Designing a minibinder against arsenate reductase ArsC

A surface that mixes hydrocarbon with charge poses a double problem. A binder must cover the nonpolar side chains while giving each nearby charged group either a partner or access to water. The site considered here, on the arsenate reductase ArsC, is such a surface: a helix that sets leucine, phenylalanine and valine among charged residues, bordered by strands and loops.

The target sequence is MTDRLRVLFVCIANDARSLIAEAILRHTDGEHFAAFSAGVRPAGVDPRTLSVLEHAGIPTQGLSSKPLETFAGESFDYLIDLCDKDTDELAQLPHSAQTLAWSCSDPTLQEGLEGFSHVLQELNDRVRLFLAVKNRPHGERS

The starting binder is GPRYYYDNNGISEEDARKRAQAYIDAGYSALSDIIPDEDGQKFLAFLYKKSDDEYFLVYALAQ

The two are predicted to dock like this:
Amino acid sequence: MTDRLRVLFVCIANDARSLIAEAILRHTDGEHFAAFSAGVRPAGVDPRTLSVLEHAGIPTQGLSSKPLETFAGESFDYLIDLCDKDTDELAQLPHSAQTLAWSCSDPTLQEGLEGFSHVLQELNDRVRLFLAVKNRPHGERS
Amino acid sequence: GPRYYYDNNGISEEDARKRAQAYIDAGYSALSDIIPDEDGQKFLAFLYKKSDDEYFLVYALAQ
Repeated sequence: MTDRLRVLFVCIANDARSLIAEAILRHTDGEHFAAFSAGVRPAGVDPRTLSVLEHAGIPTQGLSSKPLETFAGESFDYLIDLCDKDTDELAQLPHSAQTLAWSCSDPTLQEGLEGFSHVLQELNDRVRLFLAVKNRPHGERS
Repeated sequence: GPRYYYDNNGISEEDARKRAQAYIDAGYSALSDIIPDEDGQKFLAFLYKKSDDEYFLVYALAQ
């Protein structure tokens, strides 16, 4: 079997956005992608992260909030930055072949689940785009 | 399944905007990204969506 491509999602706190993206990619195409997440300053998993994923039927097993140093010395095929603001701590990221930026608002700044549901929908759409390119059909054109 | 459009000659941002505008005029929302493949070749990609169940994807080599 071919090795899976390794994708690291990063946000500041690793409490919502990067965990949601990790869970979505793992659920959507875990056969071809190994998904991971980390934070610049991890703050623990927000319970609303788990709630919104479980409501959507997306498994939450194995999600944890962890620092970038967890992946020191590891290499990734893609690093995807979800931070909506500049941070110089990203200069200490694990090595990756490619980087993307999916700037995404921090849902923890508002009460309730509504912001988390919007982030889930946005990141699901971003994953759809990413996979469309990665899994693009060949040979047939209209 | 989603409908795909691929242009071997690539697509300019101007032409991409024209295509996106046509879908927006027809009631779709549009999300775009520049996505590198494993070799670093970049694709301009669009998701056009009316609902979670009514969407399609367009991509082409970025110029």

Every structure and binding outcome described here is predicted by computation, and none is measured. The binder has 63 residues, so higher numbers always belong to the target.

At the start, the binder's strands lay Leu31, Ile35, Phe43, Leu47 and Leu57 across the target helix, around Leu129 and Val133. Its Asp33, Asp37, Glu38 and Lys49 form salt bridges with Arg126, Arg136, Lys134 and Asp125, respectively. Each mutant is made from, and compared with, the best design so far, called the parent.

The first mutant changes asparagine 8 to tyrosine, at a loop position with no lasting target contact. Predicted binding is essentially unchanged, and the parent stays. Tyr8 finds no steady partner either, which may explain the indifference, although binder Tyr4 loses its contact with Ala132.

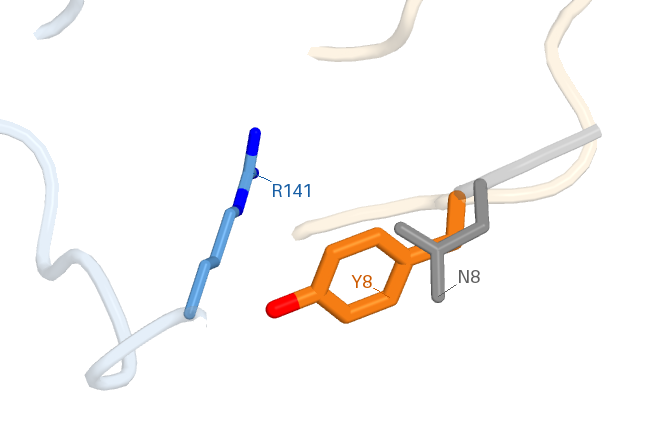
Asparagine 8 to tyrosine near target Arg141, with the old side chain in gray, the new in orange and the target in blue. The close-ups each come from a single predicted structure, whose polar contacts are dashed; some don't hold up in repeat predictions, and the text doesn't count them.

The second mutant combines proline 36 to aspartate, phenylalanine 43 to methionine and leucine 57 to valine. Pro36, in strand 2, rests on Gln98 and Leu100 and makes a backbone hydrogen bond to Tyr78. Phe43, in strand 3, covers Val133 and Arg136, while Leu57, in strand 4, meets Leu129 and Ala132. The mutant scores far below the parent. No reliable binding geometry emerges, perhaps because three packing sites are disturbed together.

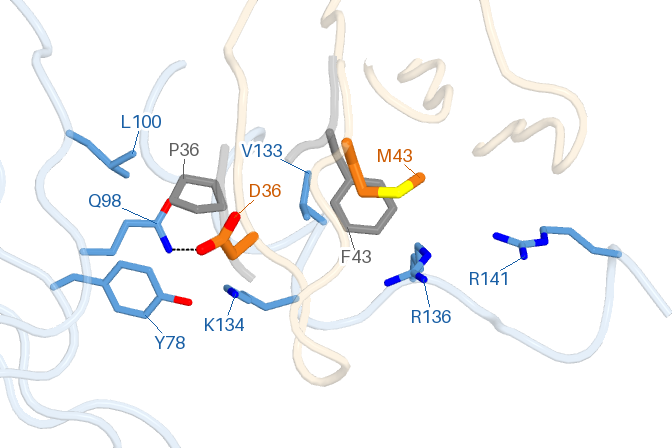
Proline 36 to aspartate and phenylalanine 43 to methionine, with target Tyr78, Leu100, Val133 and Arg136.

Next come asparagine 8 to histidine, glutamate 38 to aspartate and leucine 57 to glutamate. Asn8 is free of the target and Leu57 lies on its helix. Glu38, in a loop, pairs with Lys134 and has a backbone hydrogen bond to Tyr78. Predicted affinity decreases sharply, and the binder's placement becomes uncertain. A carboxylate facing Leu129 and Ala132 is a plausible cost, as is a shorter reach toward Lys134.

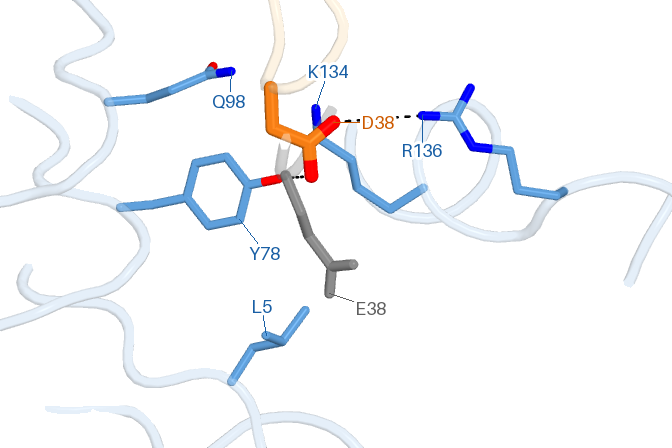
Glutamate 38 to aspartate, with target Tyr78, Gln98 and Lys134.

Aspartate 7 to glutamine is then joined with isoleucine 35 to tryptophan and phenylalanine 43 to tryptophan. Asp7 has no regular partner, whereas Ile35, in strand 2, fits against Leu129, Phe130 and Val133, sharing the valine with Phe43. This mutant comes out far behind in the prediction. It yields no dependable complex, and two bulky indole rings may be more than the patch accommodates.

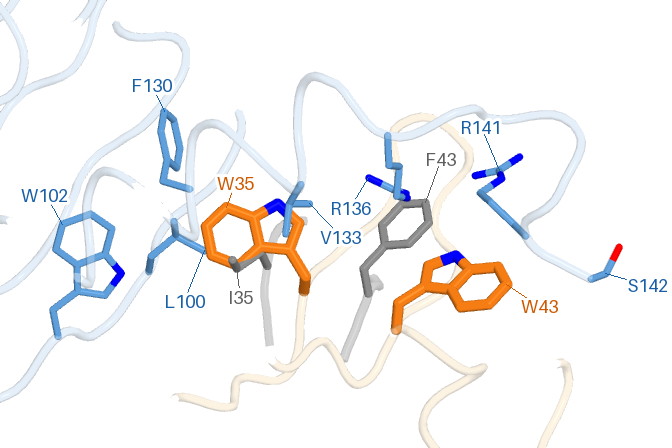
Isoleucine 35 and phenylalanine 43 to tryptophan, with target Phe130, Val133 and Arg136.

Leucine 31 to phenylalanine alters a strand 2 residue lying against Asp125, Arg126 and Leu129. Predicted binding is reduced. The ring keeps the latter two contacts but leaves Asp125. Further along, the Asp33–Trp102 and Pro36–Tyr78 hydrogen bonds and the Glu38–Lys134 salt bridge disappear, while new backbone bonds form to Lys134 and Gln98. The larger side chain seems to displace the strand.

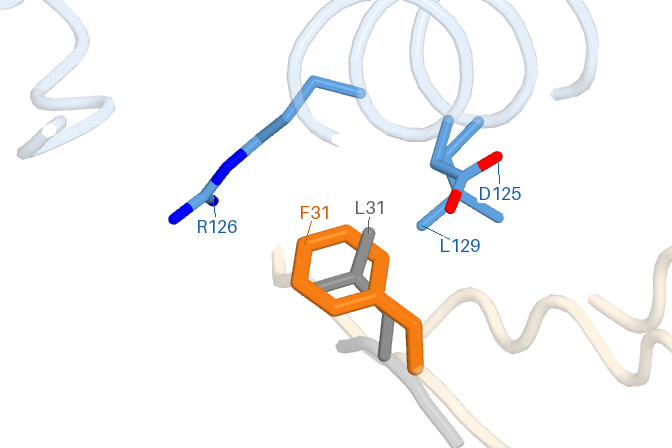
Leucine 31 to phenylalanine, with target Asp125, Arg126 and Leu129.

The same helix contact is varied by leucine 31 to tyrosine, together with aspartate 39 to asparagine and alanine 45 to leucine. Asp39, in a loop, only grazes Gln98, and Ala45, in strand 3, brushes Leu129 and Val133. The mutant scores below the parent. Its contacts cannot be assigned with confidence, though added bulk at two positions facing Leu129 could cause crowding.

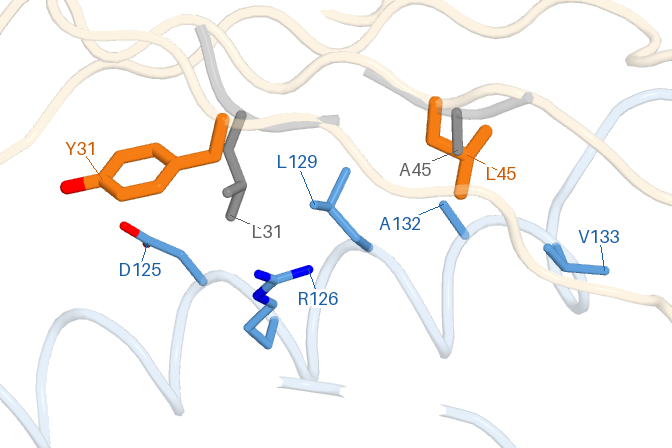
Leucine 31 to tyrosine and alanine 45 to leucine, with target Arg126, Leu129 and Val133.

Phenylalanine 43 to glutamine, made alone, exchanges the ring over Val133 and Arg136 for an amide. Predicted affinity decreases greatly, and no convincing arrangement of the two chains is found. A flexible polar group is probably a poor substitute for a flat surface against valine and the long arginine side chain.

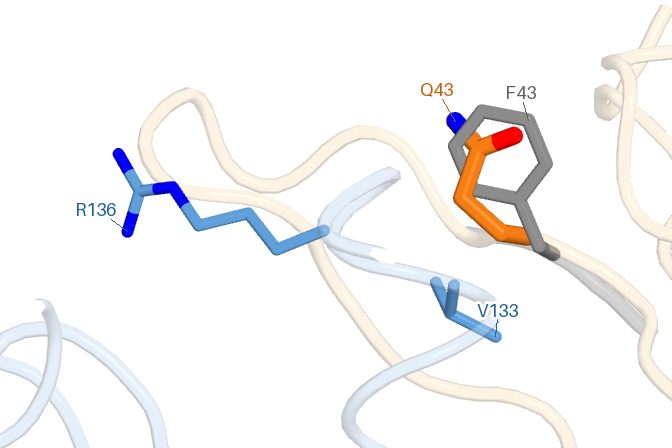
Phenylalanine 43 to glutamine, with target Val133 and Arg136.

The eighth mutant carries arginine 3 to threonine in strand 1, asparagine 8 to tyrosine in the loop and tyrosine 48 to leucine in strand 3. None of the old residues consistently meets the target. The mutant comes out ahead in the prediction and becomes the parent, with all three replacements retained. The new residues also lack steady contacts, so the interface does not explain the gain. Tyr8 alone was neutral, which points to the other replacements or to the combination.

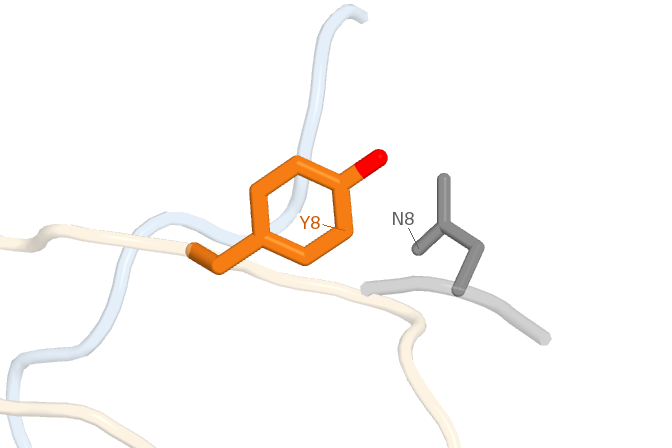
Asparagine 8 to tyrosine, with the old binder overlaid on the new pose and no target residue near enough to draw.

On this parent, tyrosine 6 to phenylalanine accompanies isoleucine 35 to valine and tyrosine 59 to glutamate. Tyr6, in strand 1, hydrogen bonds to the Ala132 backbone and lies against Arg136 and Pro137. Ile35 occupies its nonpolar patch, and Tyr59, in strand 4, leans on Arg136. Predicted binding is much reduced. The binder shifts: Phe6 only skims Arg136, Val35 misses Leu129, and Phe43 leaves Arg136. Glu59 forms a salt bridge with that arginine, apparently too little to repay the lost packing and hydrogen bond.

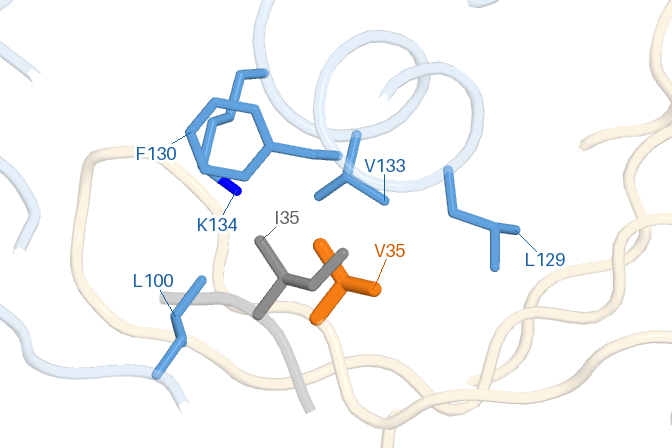
Isoleucine 35 to valine, with target Leu129, Phe130 and Val133.

Another mutant has tyrosine 6 to valine, serine 32 to aspartate and leucine 47 to isoleucine. Tyr6 holds the contacts just described, Ser32 in strand 2 lightly touches Arg126 and Leu129, and Leu47 in strand 3 sits on Asp125 and Leu129. The result scores far below the parent. Asp32 gains a backbone hydrogen bond to Arg126 and Ile47 adds Arg128, but Val6 loses hold of the target. The missing tyrosine is a likely cause, though it is not isolated.

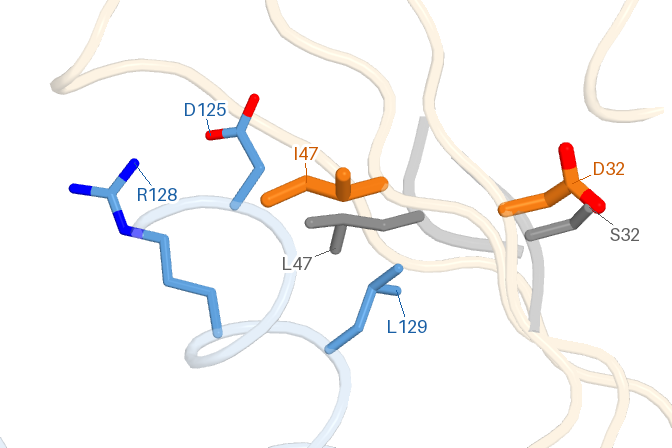
Leucine 47 to isoleucine and serine 32 to aspartate, with target Asp125, Arg128 and Leu129.

Aspartate 33 to asparagine, phenylalanine 43 to tyrosine and tyrosine 55 to arginine follow. Asp33, in strand 2, bonds to Trp102 and Arg126, Phe43 covers Val133 and Arg136, and Tyr55, in strand 4, both packs against and hydrogen bonds to Arg128. Predicted affinity decreases. Tyr43 adds a hydrogen bond to Arg136 and Ala45 settles on Leu129, but Asn33 and Arg55 make only glancing contacts. The loosened hold on Trp102, Arg126 and Arg128 probably outweighs these additions.

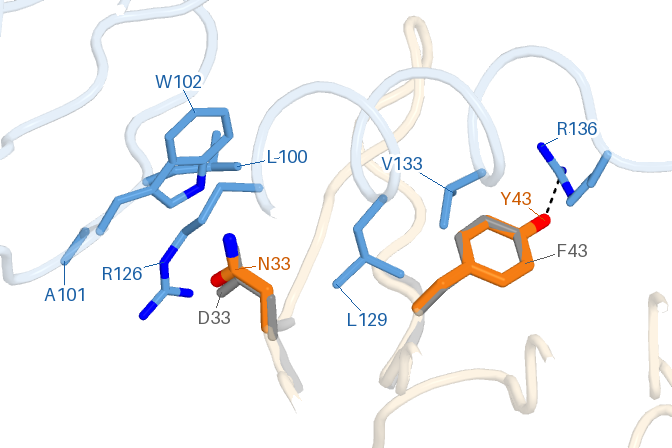
Aspartate 33 to asparagine and phenylalanine 43 to tyrosine, with target Trp102, Arg126, Val133 and Arg136.

Phenylalanine 43 to tyrosine is next made by itself, at the same contact with Val133 and Arg136. Predicted binding is improved, and this mutant becomes the parent. The ring keeps its packing and again hydrogen bonds to Arg136, while Glu38 gains a hydrogen bond to Tyr78 and Leu47 reaches Arg128. Tyrosine seems to suit the position because, unlike glutamine, it adds polarity without giving up the ring. The preceding loss therefore probably involves position 33, position 55 or both.

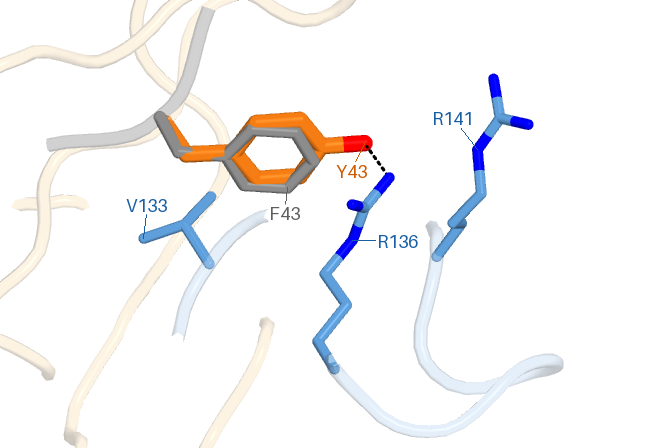
Phenylalanine 43 to tyrosine, with target Val133, Arg136 and Arg141.

The thirteenth mutant brings alanine 22 to proline, proline 36 to glutamine and valine 58 to isoleucine. Ala22, in the binder's helix, and Val58, in strand 4, have no stable target contact, while Pro36 engages Tyr78, Gln98 and Leu100. The mutant comes out far behind in the prediction, with no well-defined complex. Proline lacks the amide hydrogen that a helix uses, so damage to the fold is one possibility, and loss of the Pro36 fit is another.

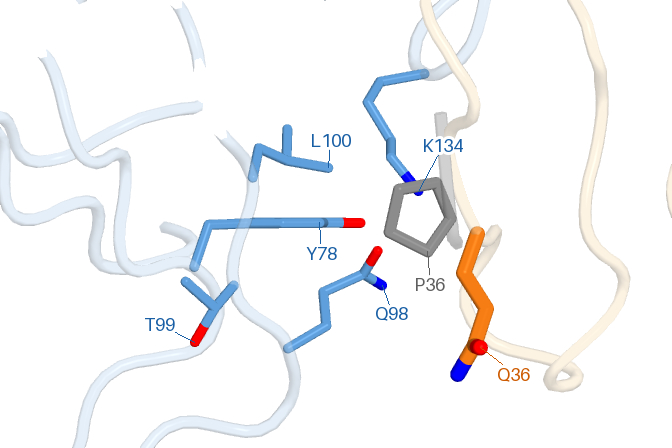
Proline 36 to glutamine, with target Tyr78, Gln98 and Leu100.

Alanine 22 to proline and proline 36 to glutamine recur with alanine 62 to proline, near the chain's end. Of the old residues, only Pro36 steadily touches the target. Again predicted affinity decreases steeply. The placement remains unresolved, and suspicion falls on the two shared replacements without separating them.

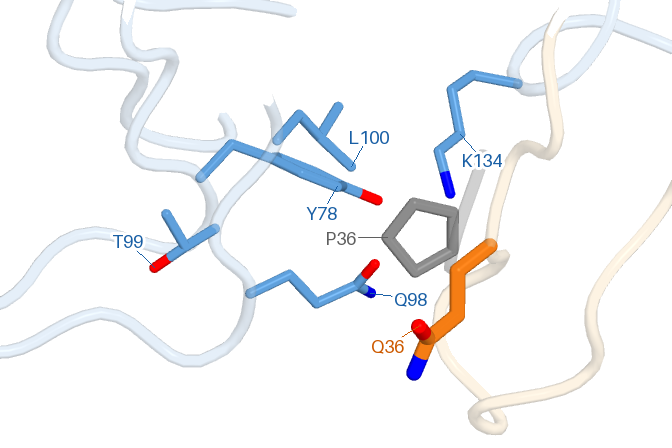
Proline 36 to glutamine, with target Tyr78, Gln98, Leu100 and Lys134.

Proline 36 to glutamine is then combined with serine 29 to threonine and glutamine 41 to glutamate, at two strand positions that, unlike Pro36, lack a steady partner. The mutant scores far below the parent. Thr29 and Glu41 remain unengaged. Gln36 makes backbone hydrogen bonds to Tyr78 and Gln98 but abandons Leu100, and despite some gains elsewhere, the Glu38–Tyr78 and Tyr6–Ala132 hydrogen bonds vanish. With Ala22 intact here, the likeliest reading is that the rigid ring of Pro36 matters, covering Leu100 and orienting the following loop.

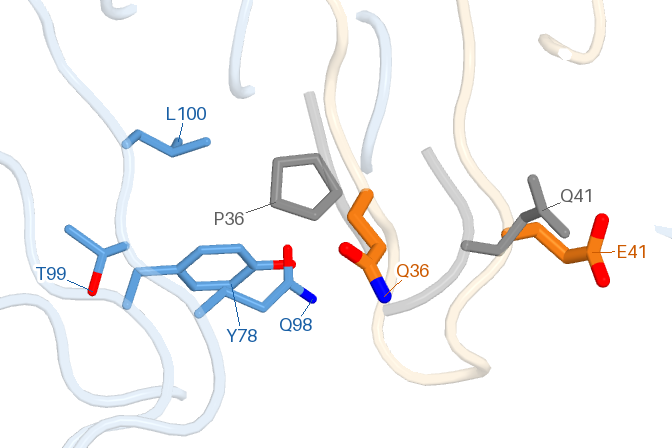
Proline 36 to glutamine and glutamine 41 to glutamate, with target Tyr78, Gln98 and Leu100.

The sixteenth mutant joins tyrosine 8 to phenylalanine, aspartate 33 to glutamine and tyrosine 55 to histidine. In the parent, Tyr8 just brushes Arg141 and Ser142, Asp33 bonds to Trp102 and Arg126, and Tyr55 holds Arg128. Predicted affinity increases greatly, and all three replacements are kept. Phe8 now lies against Arg136. Gln33 hydrogen bonds to both Trp102 and Arg126 and also packs against the indole, suggesting that its extra methylene supplies reach that asparagine lacked. His55 has no steady contact. Elsewhere Ser32 gains a backbone bond to Arg126, Asp37 pairs with Arg136 and Ala45 meets Leu129, while Ile35 leaves Leu129 and Glu38 loses its bonds to Tyr78. No single replacement can be credited.

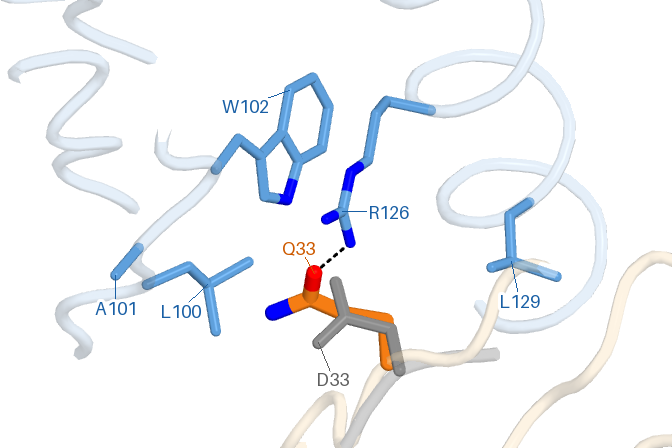
Aspartate 33 to glutamine, with target Trp102, Arg126 and Leu129.

This mutant is the best design overall, scoring far above the start with a confidently predicted interface. It carries Thr3, Phe8, Gln33, Tyr43, Leu48 and His55, and its sequence is GPTYYYDFNGISEEDARKRAQAYIDAGYSALSQIIPDEDGQKYLAFLLKKSDDEHFLVYALAQ

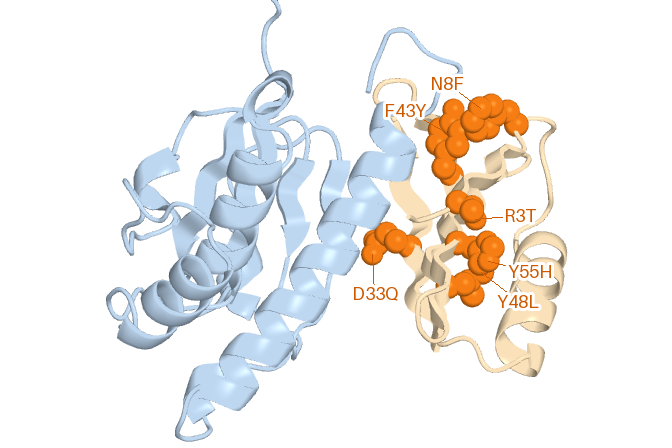
The final complex, with the target pale blue, the binder pale orange and side chains that differ from the start as orange spheres.

The predictions favor a sheet that meets the target helix with modest aliphatic side chains, namely Leu31, Ile35, Ala45 and Leu47, and places Pro36 against Gln98 and Leu100. Around Arg136 they favor the aromatic rings of Tyr6, Phe8 and Tyr43, with the tyrosine at 43 the only gain traced to one replacement. Polar partners complete the rim: Gln33 for Trp102 and Arg126, Asp37 for Arg136, Glu38 for Lys134 and Lys49 for Asp125. In the final model, strand 4 contributes through Glu54, paired with Arg128, and Phe56, which takes over the Leu129 and Ala132 contacts first made by Leu57.

The predictions disfavor an aromatic ring at 31 and glutamine at 43. On the weaker evidence of combined replacements, they also discourage replacing Tyr6 or Pro36, changing the size of Ile35, and putting proline in the binder's helix. A new hydrogen bond or salt bridge is expected to help most when the nonpolar packing around it is preserved.